A binder to this site on the putative pre-16S rRNA nuclease from Bacillota faced a problem of mixed chemistry. Nonpolar side chains on the target's helices lay beside acidic groups, an exposed aromatic ring and an arginine-rich loop, so covering the surface meant displacing water from charged and greasy groups alike. The starting design was a minibinder of 65 residues that presented two helices to the site. All structures and binding effects described here were computed, and none was measured.

Target sequence: MKGNLIGIDLGSKYVGLSISDDLGAFAHPLTTIYYKNQSQVINEILDLASEHGATGFVVGIPKNMDGTLGESGMRCMRFAKRLENRSGLPVVLWDERLTTSQAEREMIGLGKSRRKRRSSIDEAAAVLILENYLRNLGNIEQE

Starting binder sequence: QSLLDRQFERIQWYIDRLRRIRREAEEGGGDDAEDKAERFEATLELLIIFIRRYREDLRRRLRQQ

The predicted pose of the binder on its target:
Amino acid sequence: MKGNLIGIDLGSKYVGLSISDDLGAFAHPLTTIYYKNQSQVINEILDLASEHGATGFVVGIPKNMDGTLGESGMRCMRFAKRLENRSGLPVVLWDERLTTSQAEREMIGLGKSRRKRRSSIDEAAAVLILENYLRNLGNIEQE
Amino acid sequence: QSLLDRQFERIQWYIDRLRRIRREAEEGGGDDAEDKAERFEATLELLIIFIRRYREDLRRRLRQQ
């Protein structure tokens, strides 16, 4: 996937968003959406995608240690499918465990309880999700 | 434009964002103080992560010489 991508951290209370630069090398924070319902979140994302000329999405997906999906991962998969259908744009599910070190997760607070997780943490998580996807894509292209 | 140049542009972007958050905290009321502080810390931690990644990328490039 090339062009301006939007990274998504689908939280329960907040949805964190990031965006790539024009060359697809680095991610920046974009905004945070308060989660009222799935349709509302998707509509707001579609508006942002149109505004920024987005060409695709990267959704972070939590998986169990054995690679299976729990309730949170299933929620992300359903969200990603709906987003793809409504946008007509490709959506990639990206496994957060593969590319963010334990030290980096601790630095931005990803290990904190859900009660302590604020909108700023969700936005930062979206940056790391998209950044890690972009770095992995660059490695594949070098091969 | 090289990847190193783009990494410096990203670092500058995060520095500018930190300046904006601090400025907004100084101009705003106390109601947003905790939110502004958390946003500042999250942005700072991202900047630190990206500086460390840049250092690692530079080291890798030098080993390939």
């Amino acid at each position: 996937m090339k062009g301006n991508l939007i990274g998504i951290d689908l939280g329960s209370k907040y949805v964190g968003l990031s965006i790539s630069d024009d060359l697809g090398a680095f991610a920046h924070p974009l905004t945070t959406i308060y989660y009222k319902n799935q349709s509302q979140v998707i509509n707001e994302i579609l508006d942002l995608a149109s505004e920024h000329g987005a060409t695709g999405f990267v959704v972070g997906i939590p998986k169990n240690m054995d690679g299976t999906l729990g309730e949170s991962g299933m929620r992300c998969m359903r969200f990603a499918k709906r987003l793809e259908n409504r946008s007509g744009l490709p959506v990639v599910l990206w496994d957060e465990r593969l590319t963010t070190s334990q030290a980096e997760r601790e630095m931005i607070g990803l290990g904190k309880s859900r009660r302590k997780r604020r909108s700023s943490i969700d936005e930062a998580a979206a940056v790391l999700i998209l950044e890690n996807y972009l770095r992995n894509l660059g490695n594949i292209e070098q091969e | 434009q090289s990847l190193l140049d783009r990494q410096f542009e990203r670092i500058q972007w995060y520095i500018d964002r930190l300046r904006r958050i601090r400025r907004e905290a100084e101009e705003g009321g106390g109601d947003d103080a905790e939110d502004k502080a958390e946003r500042f810390e999250a942005t700072l931690e991202l900047l630190i992560i990206f500086i460390r990644r840049y250092r690692e990328d530079l080291r890798r490039r030098l080993r390939q010489q």

In the starting model, the binder's first helix lay across target Phe26, His28 and Pro29. Its second helix set Leu46, Ile49 and Phe50 against a patch that included target Met107, Val127 and Leu128, with salt bridges at either end. Below, residues belong to the binder unless assigned to the target, and each variant is compared with the template, the best design up to that point.

The first variant, Glu45→Ile in the second helix, was predicted to improve binding. Both side chains rested on target Met107, but isoleucine probably suited that nonpolar neighbour better because it brought no carboxylate to be stripped of water. Nearby, Ala42 gained contact with target Ile121, and Glu34 paired with target Arg117 while Glu38 lost its salt bridge to target Arg118. This variant became the template.

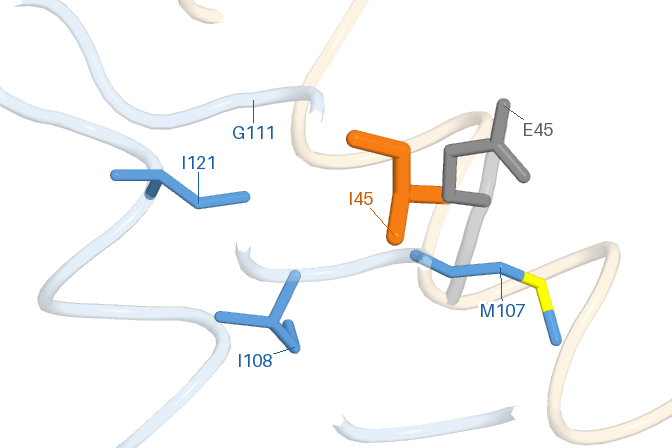
Glu45→Ile beside target Met107, Ile108 and Ile121, with the old side chain in gray, the new one in orange and target residues in blue. These views use one predicted model apiece and draw its polar contacts as dashes; the discussion ignores those that don't recur across predictions.

Arg39→Glu, earlier in the same helix, was predicted to be neutral. Arginine had only grazed target Ser120, whereas glutamate settled against it. Asp35 gained a salt bridge to target Arg117, but Ile45 lost contact with target Met107, and these changes may have cancelled out. The template was retained.

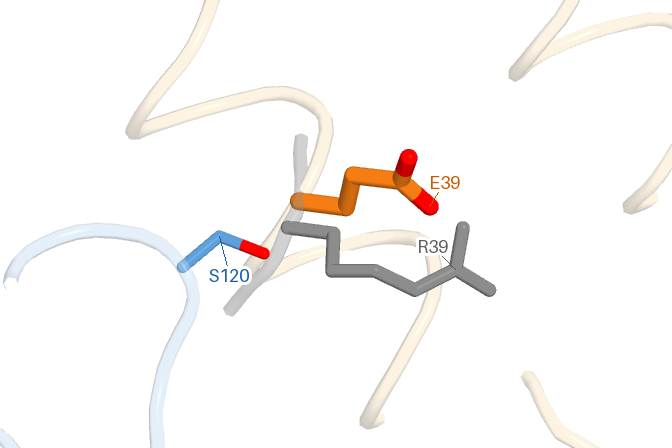
Arg39→Glu next to target Ser120.

With Glu41→Thr, predicted binding was essentially unchanged. The glutamate had no stable partner, and threonine merely brushed target Gly111. Ile45 gained contact with target Ile108 as Glu34 lost its pairing with target Arg117, and the substitution was not adopted.

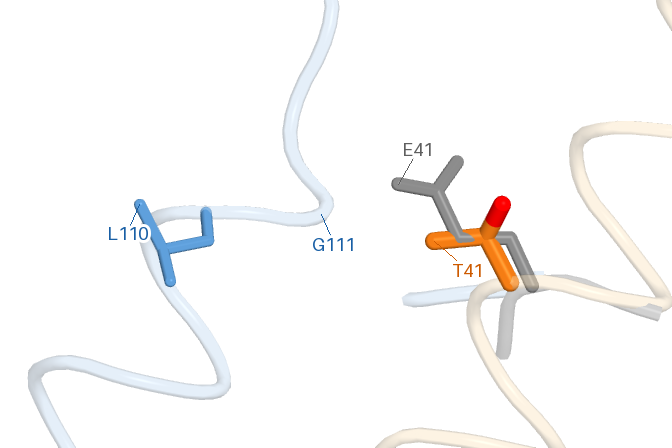
Glu41→Thr near target Leu110 and Gly111.

The combination Trp13→Gln/Glu34→Gln/Arg39→Thr/Arg53→Gln gave a predicted loss. Gln13 did not replace the indole's packing against target His28 and Pro29, and Gln34 gave up the salt bridge to target Arg117. Arg53 had paired with target Glu104 and hydrogen-bonded to target Asn132, whereas Gln53 bonded to target Glu131 instead. With packing and charge pairing removed together, the cost could not be assigned to any one substitution.

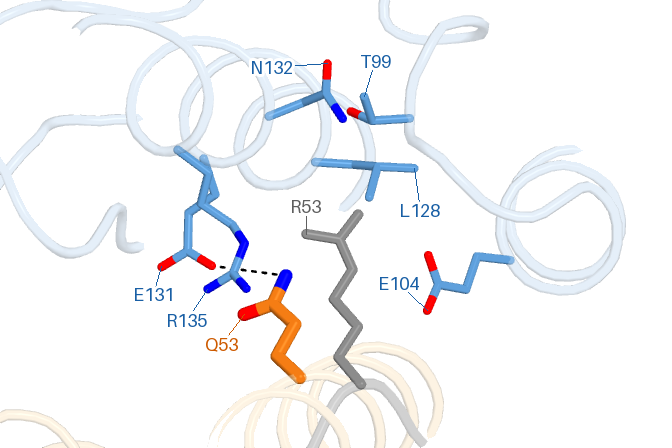
Arg53→Gln among target Glu104, Glu131, Asn132 and Arg135.

Ile45→Leu was predicted to be deleterious. Leucine still touched target Met107, but Ile49, a helical turn away, lost its packing against target Met107 and Ile108. Because these isomers differ mainly in where they branch, the result suggested that shape mattered here as well as hydrophobicity.

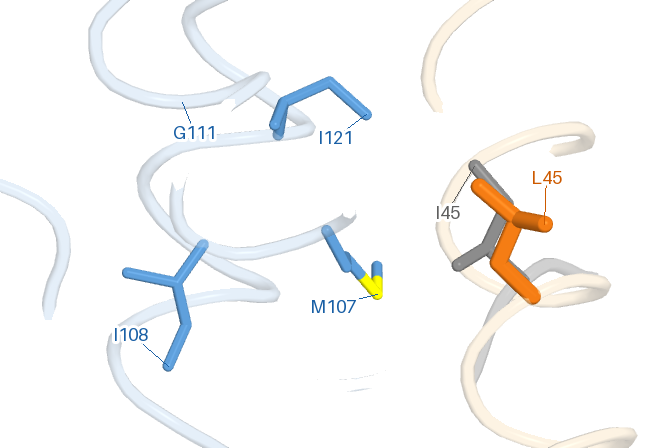
Ile45→Leu with target Met107, Ile108, Gly111 and Ile121.

In the first helix, Tyr14→Arg made predicted binding weaker. In the template, tyrosine hydrogen-bonded to the backbone of target Ala27 and lay against target Pro29. Arginine preserved the bond but not the packing, and Phe50 lost contact with target Val127, among other changes. An aromatic face is a good partner for a proline ring, and the flexible, charged chain was probably a poor replacement.

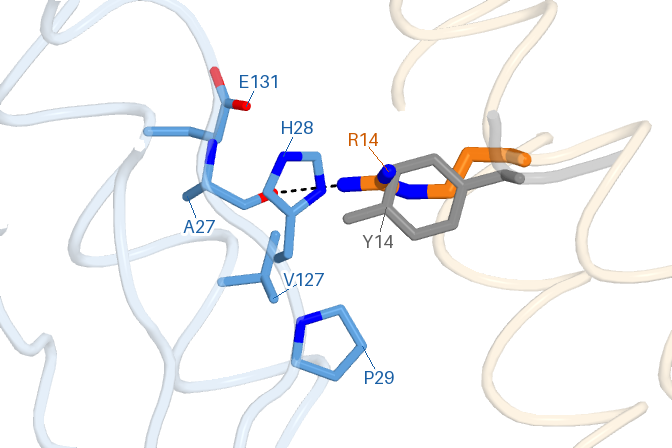
Tyr14→Arg beside target Ala27, His28 and Pro29.

The modelled interface deteriorated with Ile45→Arg. Arginine maintained contact with target Met107, but Ala42 parted from target Ile121 and Ile49 from target Ile108, and new contacts elsewhere did not compensate. Glutamate, leucine and arginine had all reached the methionine, so the advantage of isoleucine seemed to lie in how it seated the surrounding helix.

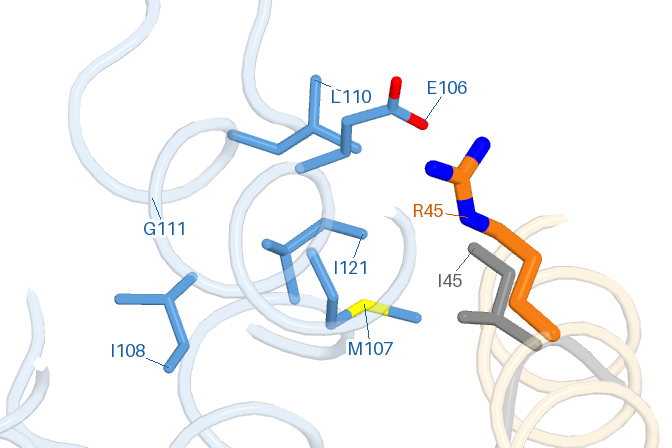
Ile45→Arg with target Glu106, Met107, Ile108 and Ile121.

Arg60→Ala, near the end of the second helix, produced neither a predicted gain nor a loss. It removed a positive charge from the vicinity of target Arg135, while the distant bridge from Glu34 to target Arg117 also disappeared. The repulsion may have been largely screened by water, leaving little to relieve. The template kept its arginine.

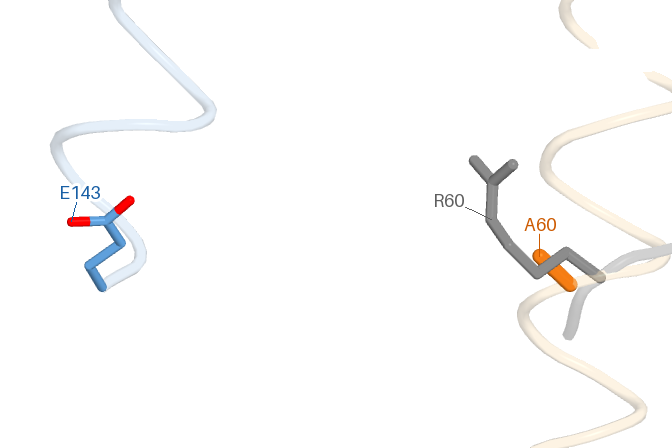
Arg60→Ala and target Glu143.

Tyr14→Phe was predicted to impair binding. The ring stayed against target Pro29, but without the hydroxyl it could not hydrogen-bond to the backbone of target Ala27. A new salt bridge from Arg17 to target Glu123 did not make up the difference. Arginine had kept only the bond and phenylalanine only the packing, which suggested that this template benefited from both.

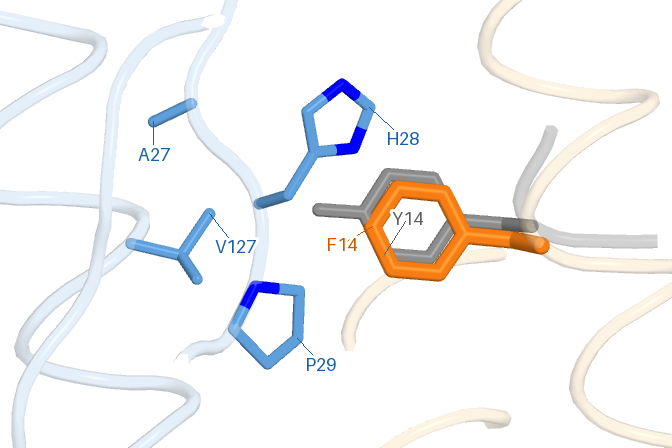
Tyr14→Phe near target Ala27, His28, Pro29 and Val127.

Ile49→Trp caused a large predicted loss. Isoleucine had fitted among target Glu104, Met107, Ile108 and Leu128. With tryptophan, the binder could not be placed reliably, so there were no new contacts to interpret, although an indole was plausibly too bulky for that space.

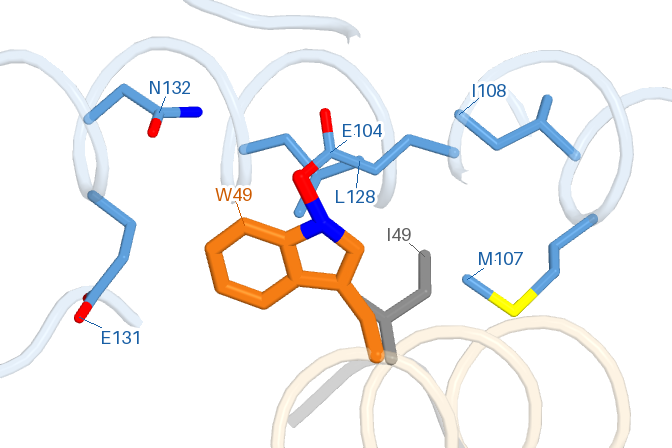
Ile49→Trp amid target Glu104, Met107, Ile108 and Leu128.

For Glu34→Gln/Ala42→Phe/Phe50→Ile/Arg53→Tyr, predicted binding was far weaker, and the arrangement of the complex was again uncertain. In the template, Ala42 lay against target Ser120 and Ile121, Phe50 covered target Val127, Leu128 and Glu131, and Glu34 and Arg53 formed salt bridges. Crowding at position 42, altered packing and the loss of charges could each have contributed.

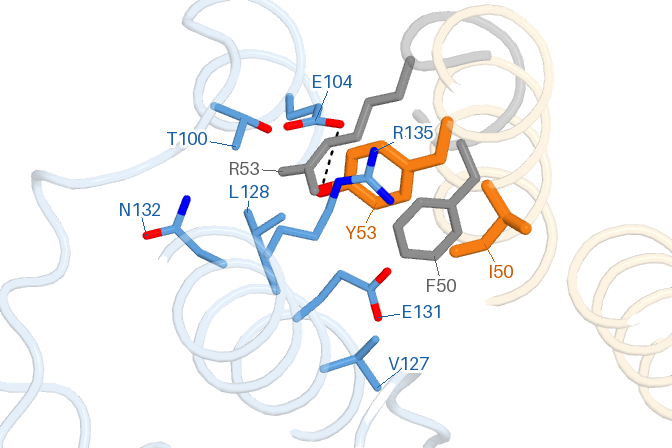
Arg53→Tyr and Phe50→Ile with target Glu104, Val127, Leu128, Glu131 and Asn132.

Leu3→Tyr, at the start of the first helix, left predicted binding about where it was. Leucine had made no lasting contact, and tyrosine only skimmed target Arg135, apparently too lightly to matter. The substitution was set aside.

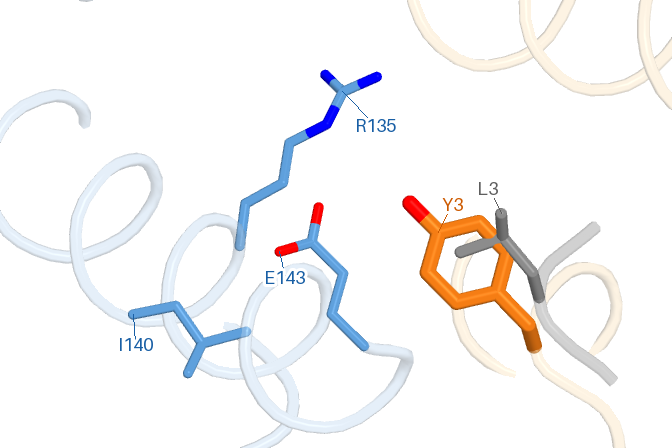
Leu3→Tyr near target Arg135, Ile140 and Glu143.

The modelled interface improved with Glu38→Asp. In the template, glutamate formed a salt bridge to target Arg117. Aspartate, shorter by a methylene, paired with target Arg115 instead, nestled against target Ser119, and hydrogen-bonded to target Ser119 and Ser120, including the backbone of the latter. The shorter chain seemed to hold its carboxylate where the target's basic loop entered a helix, a setting rich in hydrogen-bond donors. Asp38 joined Ile45 in the template.

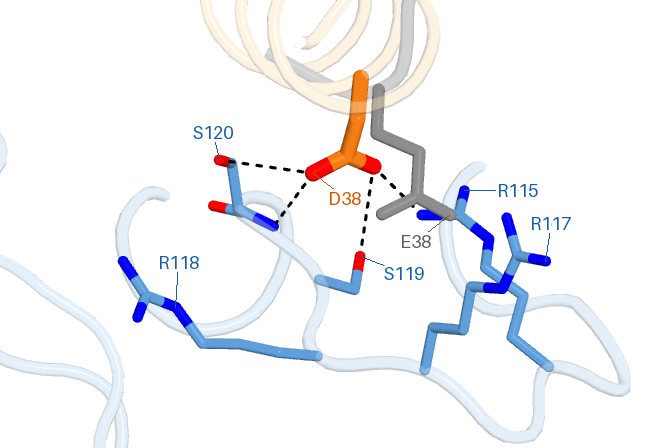
Glu38→Asp beside target Arg115, Arg117, Ser119 and Ser120.

Arg53→Ala was predicted to be strongly deleterious. The salt bridge to target Glu104 and the hydrogen bond to target Asn132 both vanished, and alanine found no partner. Farther along the interface, Asp38 lost its hold on target Ser119, though it gained a bridge to target Arg118. This variant isolated position 53 and suggested that the long, charged side chain anchored its end of the helix.

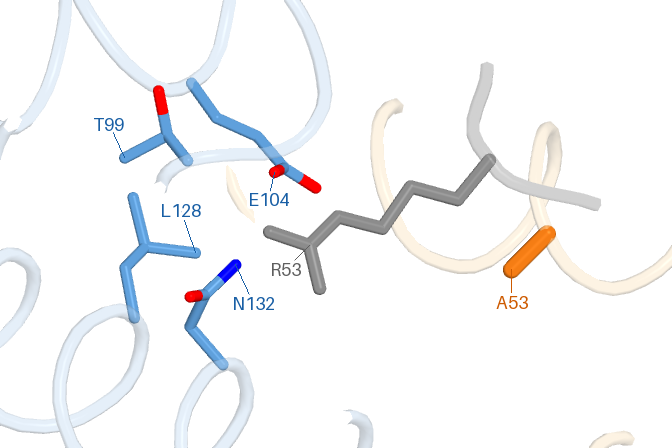
Arg53→Ala with target Thr99, Glu104, Leu128 and Asn132.

In the loop between the binder's helices, Asp31→Glu was predicted to be neutral. Neither residue engaged the target, and the charge was conserved, so there was little reason for a difference. The template stayed the same.

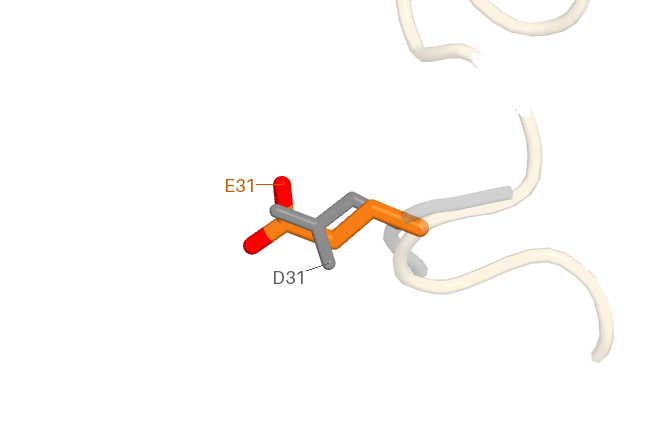
Asp31→Glu, with no target residue close enough to be drawn.

Leu3→Ala/Gln7→Asp/Trp13→Asn/Leu46→Trp was predicted to impair binding severely. Leu46 had rested on target Ala124, Val127 and Leu128, whereas tryptophan left the last of these and reached target Ser120, and the binder shifted. Asn13 lacked the former contacts with target His28 and Pro29, Tyr14 also disengaged, and positions 3 and 7 made only glancing contact. Bulk at position 46 may have displaced the binder, but its effect was not separated from the others.

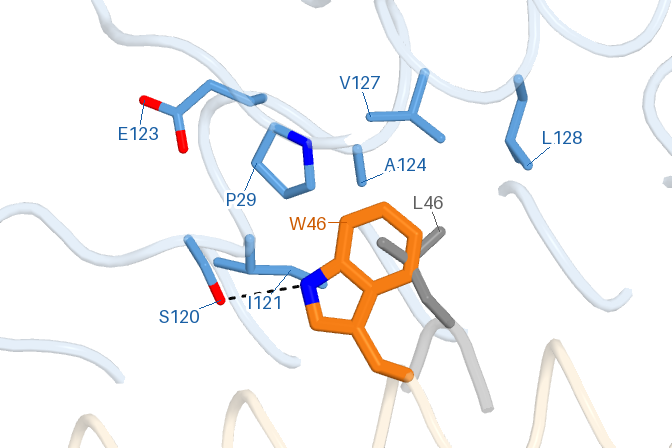
Leu46→Trp among target Ser120, Ala124, Val127 and Leu128.

With Asp38→Tyr, predicted binding became much weaker. Tyrosine lay against target Arg115 and Arg117, but the salt bridge and the hydrogen bonds to target Ser119 and Ser120 were gone. Taken with the earlier glutamate, this suggested that the site favored both a negative charge and a short reach.

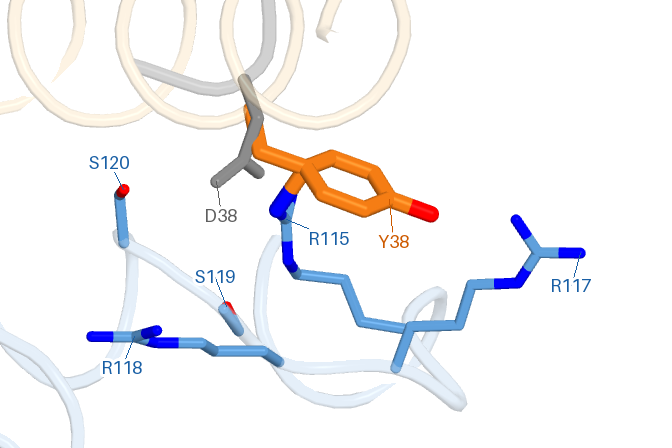
Asp38→Tyr beside target Arg115, Arg117, Ser119 and Ser120.

Asp5→Glu/Phe8→Leu/Glu41→Leu/Ile49→Ala gave a predicted gain. Positions 5 and 8 had no stable target contact before or after. Leu41 exchanged a salt bridge to target Arg115 for light contact with target Gly111 and Arg114, and Ala49 retained only target Glu104 among the isoleucine's partners. Elsewhere, Leu3 and Gln7 closed onto target Phe26 and Asp32 paired with target Arg117, while Trp13 left target His28 and Pro29. These mixed changes did not clearly explain the gain, and all four substitutions entered the template together.

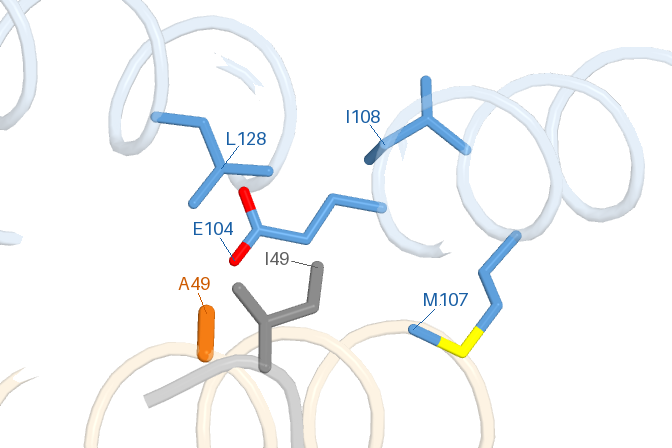
Ile49→Ala with target Glu104, Met107, Ile108 and Leu128.

The modelled interface deteriorated sharply with Arg6→Ile/Asp32→Glu/Ala49→His/Arg53→Leu, and no dependable binding geometry emerged. In the template, Arg6 touched target Phe26, Asp32 paired with target Arg117, and Ala49 and Arg53 both met target Glu104. The outcome was consistent with the earlier costs of removing Arg53 and placing a ring at position 49, although neither could be singled out here.

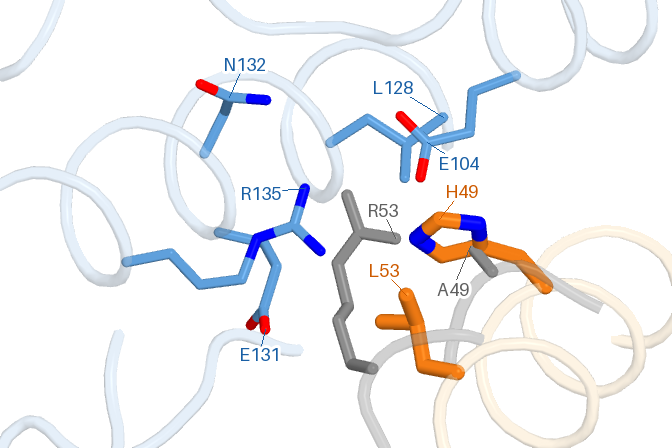
Arg53→Leu and Ala49→His near target Glu104, Leu128, Asn132 and Arg135.

The best design overall therefore carried Asp5→Glu/Phe8→Leu/Glu38→Asp/Glu41→Leu/Glu45→Ile/Ile49→Ala. Its predicted binding was far stronger than that of the starting design, and its interface was modelled with confidence.

Final binder sequence: QSLLERQLERIQWYIDRLRRIRREAEEGGGDDAEDKADRFLATLILLIAFIRRYREDLRRRLRQQ

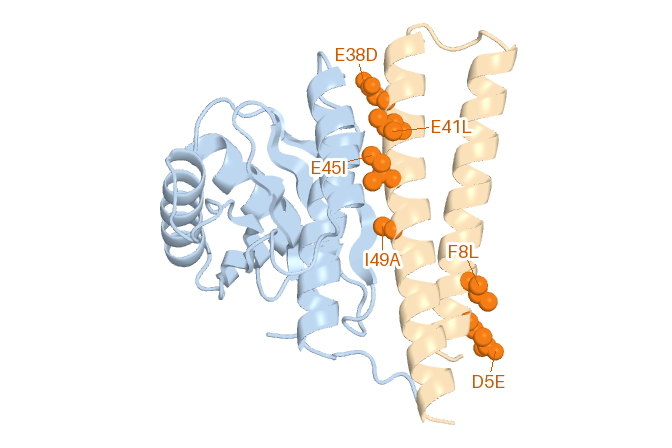
The whole final complex, with the target in pale blue, the binder in pale orange and the side chains that differ from the start as orange spheres.

For this target, the predictions favored a helix with a compact nonpolar face held between charged ends. Isoleucine was the preferred residue at position 45, against target Met107 and Ile108, while Ala42, Leu46, Ile48 and Phe50 completed the packing. At one end, position 38 called for a short carboxylate, which in the final model paired with target Arg114 and lay against target Arg115, as Asp32 and Glu34 met the basic loop. At the other, position 53 called for arginine to reach target Glu104 and Asn132, with Arg52 also engaging that glutamate, and Glu56 and Asp57 pairing with target Arg135.

On the first helix, Leu3, Arg6, Gln7 and Arg10 gathered around target Phe26. Tyrosine was favored at position 14 when tested, although it was not among the final contacts. The predictions argued against removing Arg53, replacing Asp38 with an aromatic residue, or putting a bulky ring at position 49, where isoleucine and alanine were both accommodated. Large aromatic residues at positions 42 and 46 also appeared best avoided, though that evidence came only from combined substitutions.